The surface of the target that the binder covers is a patch of strands and loops with one helix residue at its edge. Greasy side chains sit there beside charged ones, so a binder has to satisfy both. The target is a DUF5655 domain-containing protein from Myxococcia, and the sequence shown may be one domain of it.

Target sequence: MESEIGRYFEGRLLETQQLLRAIYDMALGQGKDTCAWIDGRELVFGRGEPRGGRGFLRVIPGEVAAVLAFPMGHRIMDPKKKAKGPAGSQTSLSITHASQLDAYLRRMVESAYAHDG

The binder is a minibinder of 65 residues, and its starting sequence is the first current lead.

Starting binder: SATPHEIEILRDVARAAFRILRAHGQLGGLRRRVVDIVERQSRDAFPGPMPRDDVRELVREVEAE

The two are predicted to dock like this:
Amino acid sequence: MESEIGRYFEGRLLETQQLLRAIYDMALGQGKDTCAWIDGRELVFGRGEPRGGRGFLRVIPGEVAAVLAFPMGHRIMDPKKKAKGPAGSQTSLSITHASQLDAYLRRMVESAYAHDG
Amino acid sequence: SATPHEIEILRDVARAAFRILRAHGQLGGLRRRVVDIVERQSRDAFPGPMPRDDVRELVREVEAE
């Protein structure tokens, strides 16, 4: 599993690899039932067996940033509305540095994990 | 056309691209490289990607900050 994720990150700038690794560790740390898989260009985190759906967090990596998408959209705890999207659709936001994985963002991911069940 | 939120995301990408490329000393064709990076992120992250001319304008605005 980790070698497949490592291969997914290959060829990216070190700063971006560090960012993606930090996101990976945070999402996997939500619970023992969390798993990760690749769906096209996206790194997907879900509960239970891989490929079981949209997941609770999707990561669209770029050269210098990651776009985080939350399939449950406006159902997750996000009182400041940092992630945005149409009603009934996923929401998203960007991060460009691992330091942006702050308590607020971690709570958003925790909320997404809790709703995915 | 891009939503205000999509524009905000792409501005963040542009700022990060300028910062990182400058830190690595990669100054040749810097604006064009940032445009390429932002355009790719738009294409990968959004179902209706921002046209390149709009990306060029966005990058020019970010550079002038």

No measured affinities lie behind what follows: the structures and the outcomes alike are computed.

In the starting model, two binder helices do the work. Along helix 1, H5 rests on target K84 and hydrogen-bonds to the backbone of S92, I9 packs against L93 and S94, D12 hydrogen-bonds to S94, and A16, A17 and I20 gather around V64. H24, near the end of that helix, hydrogen-bonds to E15. On helix 2, I37 and R40 meet E63, with R40 forming a salt bridge, while D44 pairs with R41 and A45 packs on V67. Each candidate below changes the current lead. Try to answer each question before reading on.

Candidate 1: H24R

Binder H24, late in helix 1, hydrogen-bonds to target E15. What happens when the substitution H24R puts a longer, positively charged side chain opposite that acid?

Prediction: The candidate is predicted to bind more weakly, so H24 stays. R24 does form a salt bridge with E15, but R40 on helix 2 no longer packs on E63. The lost packing may outweigh the new charge pair, though the contacts alone don't settle it.

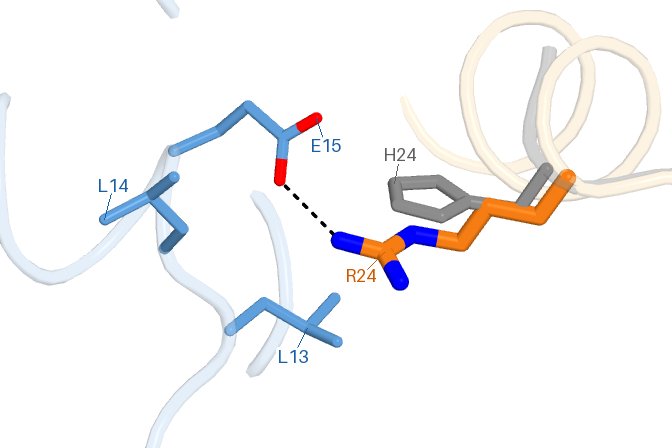
Close-up of H24R, with the old side chain in gray, the new one in orange and target residues L13, L14 and E15 in blue. Only one of the repeated predictions is pictured each time, with dashes for its possible hydrogen bonds; the text goes by what most predictions agree on, which may be fewer bonds.

Candidate 2: A17L + I20M

Both A17 and I20 sit on helix 1 and pack on target V64. Does the interface gain from A17L, which adds bulk, together with I20M, which swaps a branched side chain for a flexible one?

Prediction: Predicted affinity decreases sharply, and the current lead is unchanged. The model finds no docked arrangement it can trust, so there are no new contacts to read. Crowding near V64 is a possible cause, but the pair doesn't show which substitution matters.

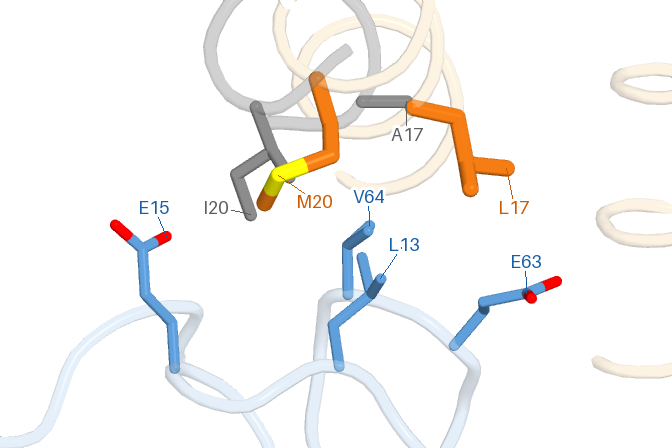
Close-up of A17L and I20M, with target residues L13, E15, E63 and V64.

Candidate 3: D12T + R19L

D12, on helix 1, hydrogen-bonds to target S94, and R19, two turns further on, only grazes T96. What do D12T and R19L do together, as both charges disappear?

Prediction: The substitutions are expected to hurt badly, and neither is kept. Again the binder has no reliable placement on the target. Losing the acid beside S94 may contribute, but R19L changes at the same time and the blame can't be divided.

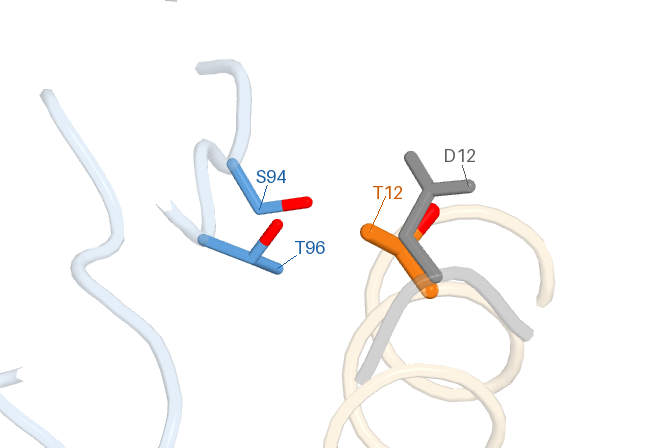
Close-up of D12T, with target residues S94 and T96.

Candidate 4: A17L + I37Y

A17 packs on V64 from helix 1, while I37 packs on E63 from helix 2. Can A17L and I37Y, two larger side chains, fill this part of the interface better?

Prediction: The modelled interaction gets much weaker, and the current lead stands. No dependable pose emerges. Extra bulk at both places may be more than the site can take, yet this candidate can't say whether tyrosine at 37 would be tolerated alone.

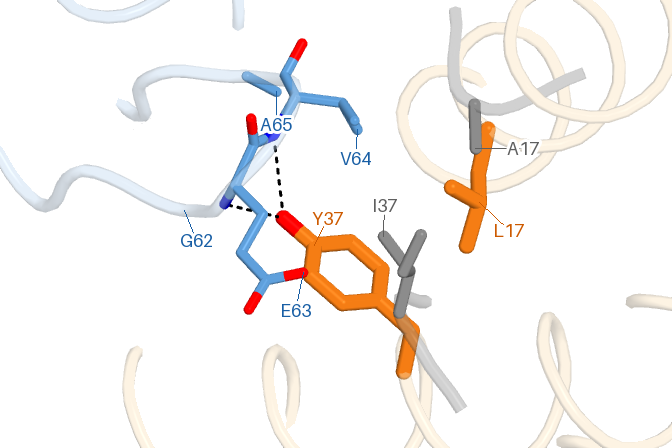
Close-up of A17L and I37Y, with target residues G62, E63, V64 and A65.

Candidate 5: V13R

V13 lies on helix 1 and makes only light contact with target V64 and A65. Is there room, and use, for the long charged side chain of V13R?

Prediction: The predicted effect is strongly negative, so V13 remains. The model can't place this binder with confidence. A likely reason is that arginine brings size and charge to a spot where the nearby target side chains are small and apolar.

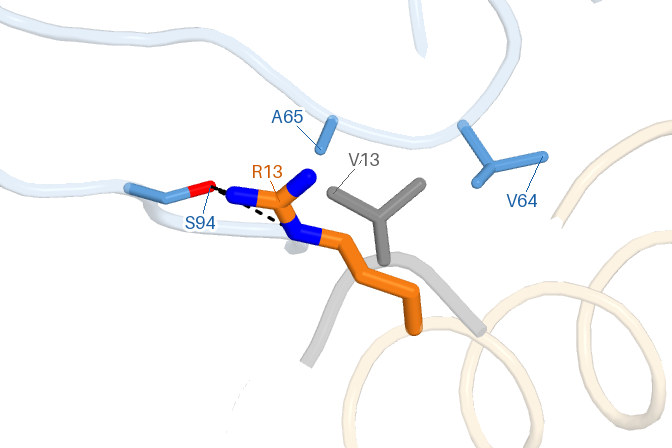
Close-up of V13R, with target residues V64, A65 and S94.

Candidate 6: A17G

A17 packs on V64. The substitution A17G removes its methyl group, which trims the contact but also takes away a helix-friendly residue. Which way does the balance tip?

Prediction: The candidate is predicted to bind more tightly, and A17G is carried into the current lead. G17 now only brushes V64, so the gain doesn't come from added contact there. Perhaps the smaller residue relieves crowding between the helix and the target.

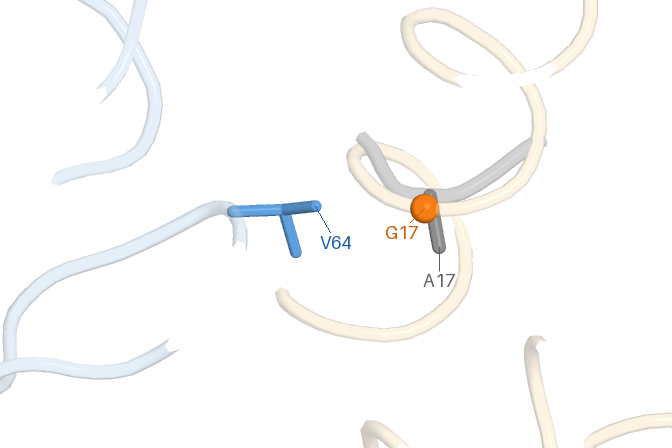
Close-up of A17G, with target residue V64.

Candidate 7: H24R + D44E

In the current lead, H24 hydrogen-bonds to E15, and D44 on helix 2 packs on R41 and forms a salt bridge with it. What follows from H24R combined with D44E, which keeps the acid but lengthens its arm?

Prediction: Predicted affinity decreases, and both original residues are retained. R24 gains a salt bridge with E15, E44 keeps its packing and charge pair with R41, and I20 newly packs on E15. However, Q41 stops packing on V67, which may explain part of the loss. The share due to D44E stays unknown.

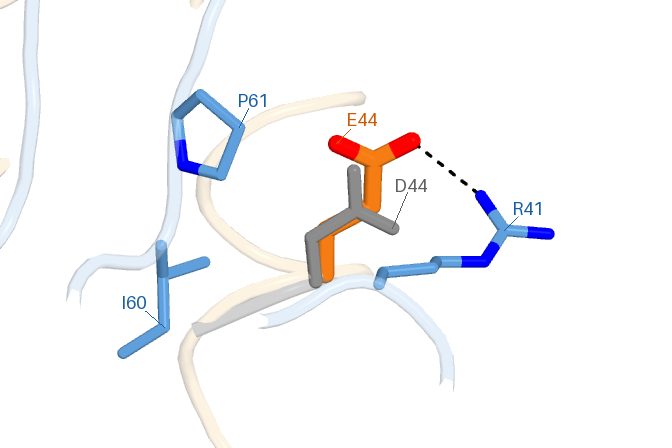
Close-up of D44E, with target residues R41, I60 and P61.

Candidate 8: D12L

D12 hydrogen-bonds to S94. How does the interface respond to D12L alone, a greasy side chain of similar size?

Prediction: The modelled interaction gets far weaker, so D12 stays. There is no credible docked pose to inspect. Leucine cannot hydrogen-bond through its side chain, so S94 probably loses its polar partner.

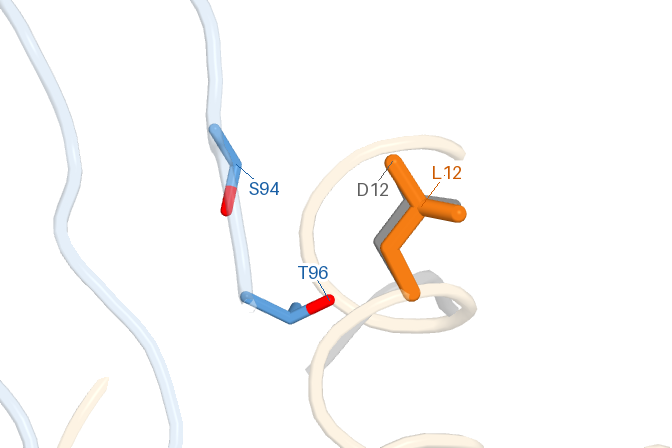
Close-up of D12L, with target residues S94 and T96.

Candidate 9: R32E + Q41M

Both residues are on helix 2. R32 has no steady contact with the target, whereas Q41 hydrogen-bonds to the backbone of I60 and packs on V67. What is the combined effect of R32E, a charge reversal, and Q41M, which gives up polarity for grease?

Prediction: The pair is expected to help, and both substitutions join A17G in the current lead. M41 gives up the hydrogen bond but still packs on V67, while E32 remains clear of the target. An apolar side chain suits valine, which may be part of the answer, but the two effects are not separated.

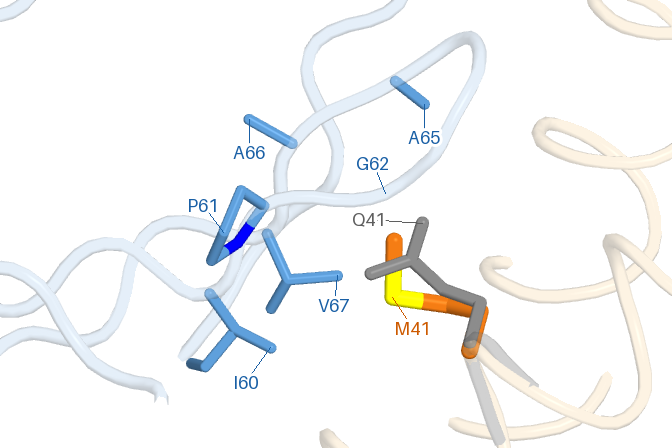
Close-up of Q41M, with target residues I60, P61, G62, A65, A66 and V67.

Candidate 10: H5N + D44Q

H5, near the start of helix 1, packs on K84 and hydrogen-bonds to the backbone of S92. D44 packs on R41 and pairs with its charge. Does the interface hold up under H5N and D44Q, which keep polar groups at both ends?

Prediction: The candidate is predicted to bind more weakly, and neither substitution is adopted. N5 still packs on K84 and hydrogen-bonds to its backbone and to S92. E8 adds a salt bridge with K84, I9 reaches V67 and A45 reaches I60. Q44, being neutral, has no salt bridge and merely skims R41, which is the likelier weakness, though H5N may share in it.

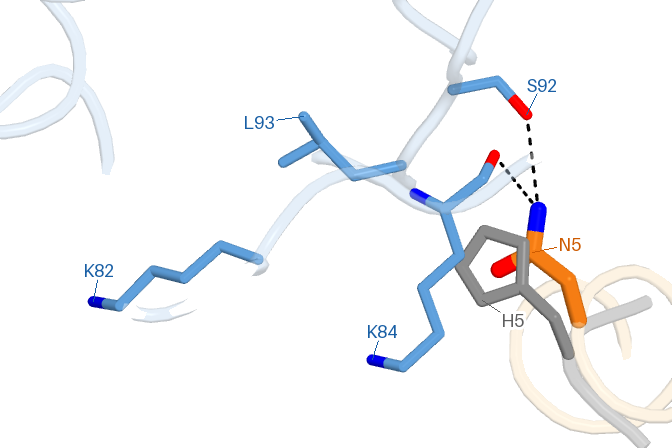
Close-up of H5N, with target residues K82, K84, S92 and L93.

Candidate 11: R60A

R60 sits on helix 3 and has no steady contact with the target. Does it matter if R60A cuts this long charged side chain back to a methyl group?

Prediction: Predicted affinity is essentially unchanged, and R60 is left in place. A60 makes no steady contact either, which fits a position away from the interface.

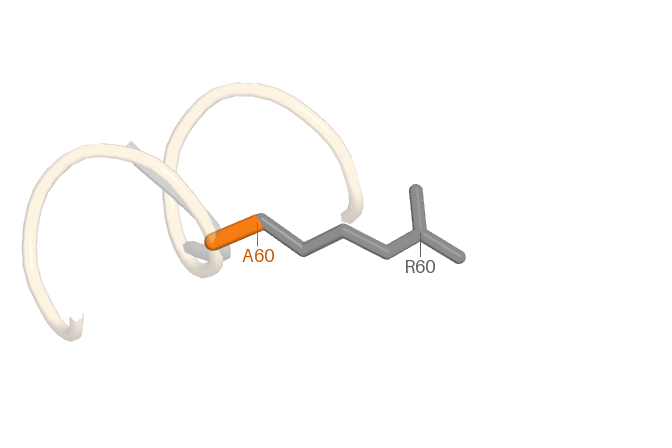
Close-up of R60A, with no target residue near enough to be drawn.

Candidate 12: G17W

The current lead has G17 on helix 1, lightly touching V64. Could G17W, with the largest natural side chain, turn that light touch into broad packing?

Prediction: The substitution is expected to hurt severely, and glycine stays. The model offers no pose worth trusting. Tryptophan is probably too big for the space facing V64.

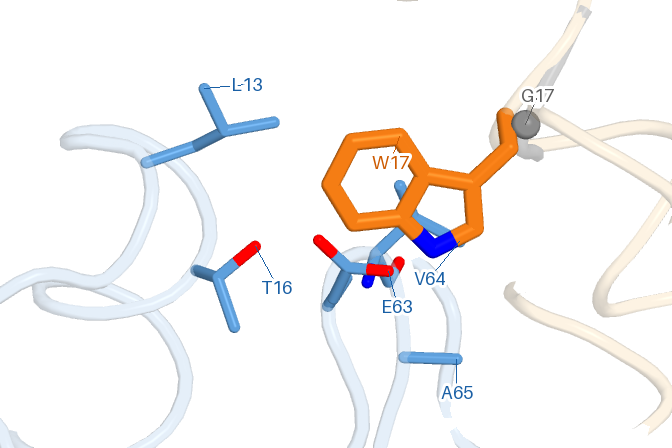
Close-up of G17W, the variant laid onto the earlier design's pose, with target residues L13, T16, E63, V64 and A65.

Candidate 13: G17F

The same glycine, still just brushing V64, is tested with a smaller aromatic ring. Does G17F fit this position?

Prediction: Predicted affinity decreases by a large margin, and the current lead keeps G17. Once more the docked arrangement is unreliable. Phenylalanine is smaller than tryptophan but still far bulkier than glycine, so lack of room remains the plausible reason.

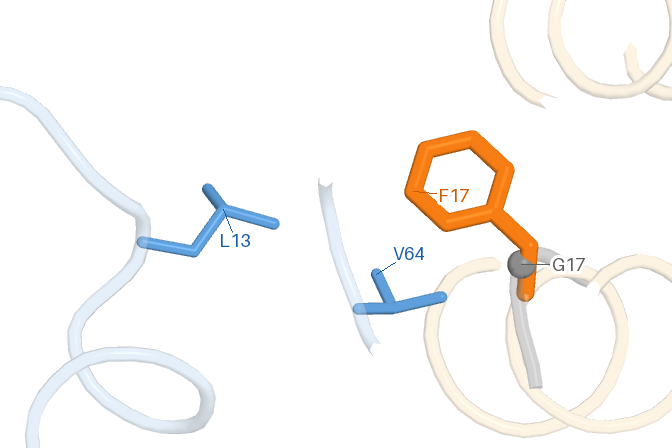
Close-up of G17F, with target residues L13 and V64.

Candidate 14: L21Y

L21, on helix 1, makes slight contact with target L13. What does L21Y change by adding an aromatic ring and a hydroxyl group?

Prediction: The modelled interaction gets stronger, and L21Y enters the current lead alongside A17G, R32E and Q41M. Y21 packs on L13 and E63 and hydrogen-bonds to E63, while A45 also comes to pack on I60. The likely benefit is that tyrosine offers both a broad apolar face and a polar group, and this patch has a use for each.

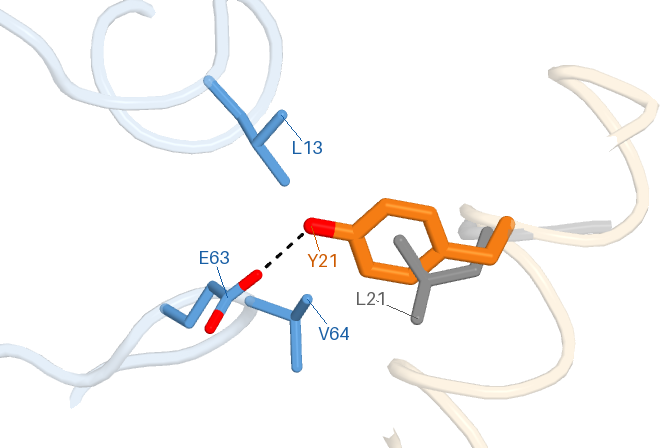
Close-up of L21Y, with target residues L13, E63 and V64.

Candidate 15: A45N

A45, on helix 2, packs on target I60 and V67. How well does A45N, a somewhat larger and polar side chain, do between them?

Prediction: The predicted effect is strongly negative, so A45 is kept. N45 has only glancing contact with I60 and V67. On helix 1, I9 loses its packing on L93 and D12 its hydrogen bond to S94. A polar amide is a poor match for two greasy neighbors, which may be what disturbs the fit.

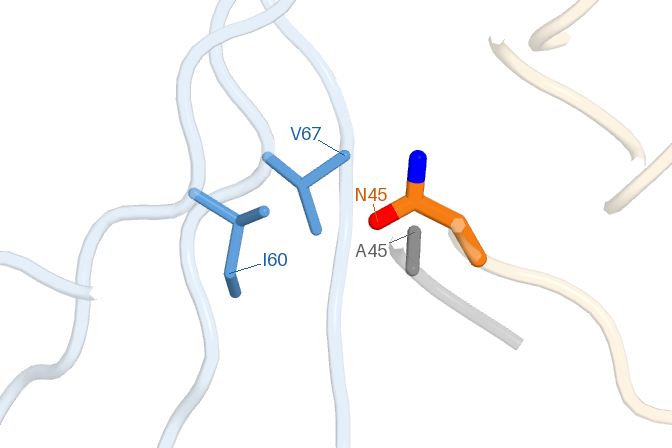
Close-up of A45N, with target residues I60 and V67.

Candidate 16: D12Y

D12 still hydrogen-bonds to S94. Would D12Y, with a large ring that keeps a hydroxyl group, serve the site as well?

Prediction: The candidate is predicted to bind much more weakly, and the aspartate stays. Y12 gathers plenty of contacts: it packs on S94, I95 and T96 and hydrogen-bonds to Q100. Elsewhere, I9 leaves L93, R19 drops its hydrogen bond to the backbone of T96, and I20 no longer packs on E15. The bulky ring probably gains its own contacts at its neighbors' expense.

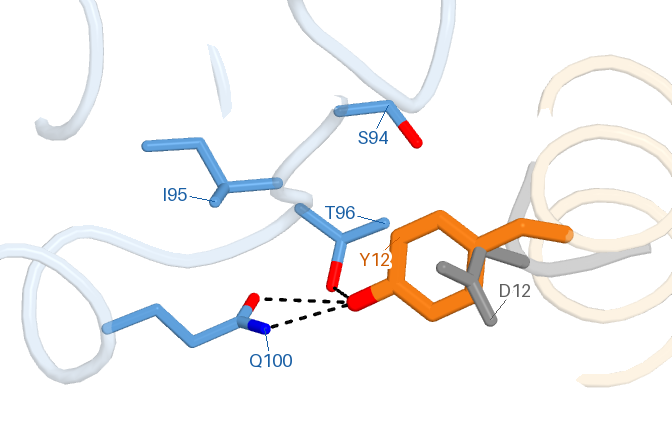
Close-up of D12Y, with target residues S94, I95, T96 and Q100.

Candidate 17: R19P + D44E

In the current lead, R19 on helix 1 hydrogen-bonds to the backbone of T96, and D44 packs on and pairs with R41. What comes of R19P together with D44E?

Prediction: Together they are expected to hurt greatly, and neither is carried forward. P19 has no steady contact with the target, while E44 keeps both its packing and its salt bridge. Y21 shifts to V64 and loses its packing and hydrogen bond with E63. Proline tends to disrupt helices, so R19P is the stronger suspect, but D44E isn't cleared.

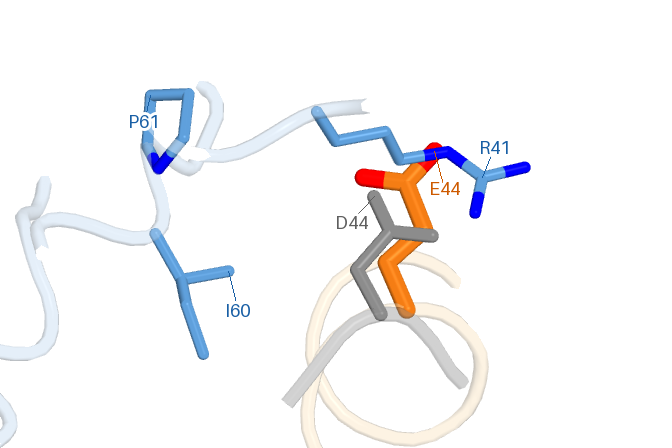
Close-up of D44E, with target residues R41, I60 and P61.

Candidate 18: H5D

H5 packs on K84 and hydrogen-bonds to the backbone of S92. Does H5D, which places an acid next to a lysine, improve on that?

Prediction: Predicted affinity decreases, and H5 remains. D5 still packs on K84, but the hydrogen bond to S92 is gone, and A45 no longer packs on I60. The shorter side chain may simply not replace what histidine does at S92.

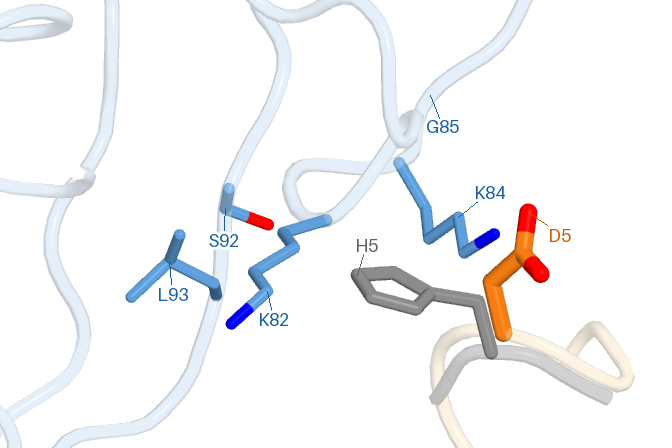
Close-up of H5D, with target residues K82, K84, G85, S92 and L93.

Candidate 19: I20L + D44Q

I20 packs on E15 and V64 from helix 1, and D44 packs on and pairs with R41 from helix 2. What is the effect of I20L, a subtle change of shape, with D44Q, the loss of a charge?

Prediction: The modelled interaction gets weaker, and both original residues stay. L20 keeps its contacts and adds L13, and H24 also packs on L13. Q44 still packs on R41 but has no salt bridge, and Y21 turns from E63 to V64, losing its hydrogen bond. The missing charge pair is a reasonable suspect, though I20L may contribute.

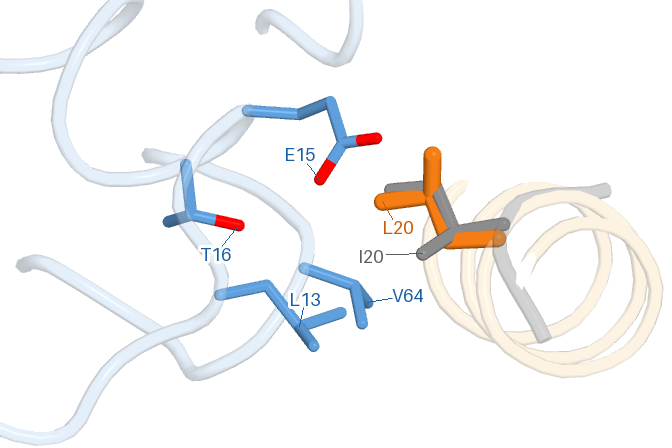
Close-up of I20L, with target residues L13, E15, T16 and V64.

The best design overall

The last current lead is the best design overall. It carries A17G, R32E, Q41M and L21Y, and is predicted to bind far more tightly than the starting binder.

Final binder: SATPHEIEILRDVARAGFRIYRAHGQLGGLRERVVDIVERMSRDAFPGPMPRDDVRELVREVEAE

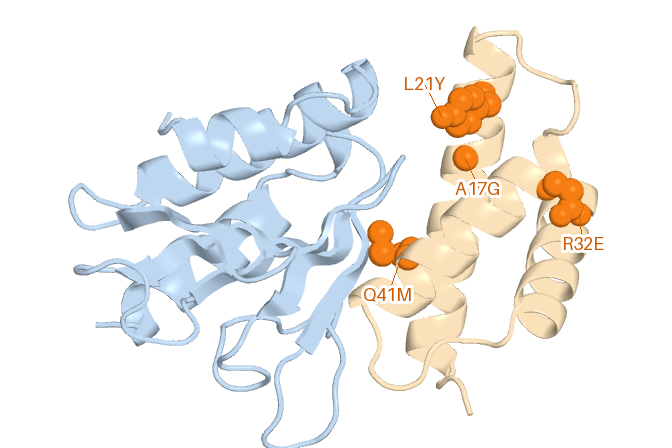
The whole final complex, with the target in pale blue, the binder in pale orange and the side chains that differ from the start as orange spheres.

What this target wants from a binder

The predictions favor a helix 1 that lies close to V64 without crowding it. Position 17 does best as glycine; phenylalanine and tryptophan each fare far worse, and leucine appears only in failing pairs. Position 13 is best left small and apolar, since arginine there is strongly unfavorable.

Polar partners matter at the edges. Position 12 favors aspartate beside S94: leucine and tyrosine are each much worse alone, and threonine fails in company. Position 5 favors histidine, which rests on K84 and reaches the backbone of S92; aspartate loses that reach, while asparagine keeps similar contacts in a weaker pair. At 24, histidine suits E15 better than arginine does, despite the attraction of opposite charges. Position 21 wants tyrosine, which serves both L13 and E63.

On helix 2, position 45 needs a small apolar residue against I60 and V67, and methionine at 41 appears to suit V67, although its benefit is not separated from that of R32E. An acid at 44 is the sensible choice opposite R41. Glutamine and glutamate there both appear in weaker candidates, but always with another substitution, so the preference for aspartate is tentative. R40, never varied, pairs with E63 and is worth keeping.

What to avoid, then, is bulk facing V64, polar groups between I60 and V67, and proline within helix 1, the last with some doubt. A new contact or salt bridge is not enough by itself: R24 and Y12 both gain contacts while the predicted binding gets weaker. It pays to check what the neighboring residues lose.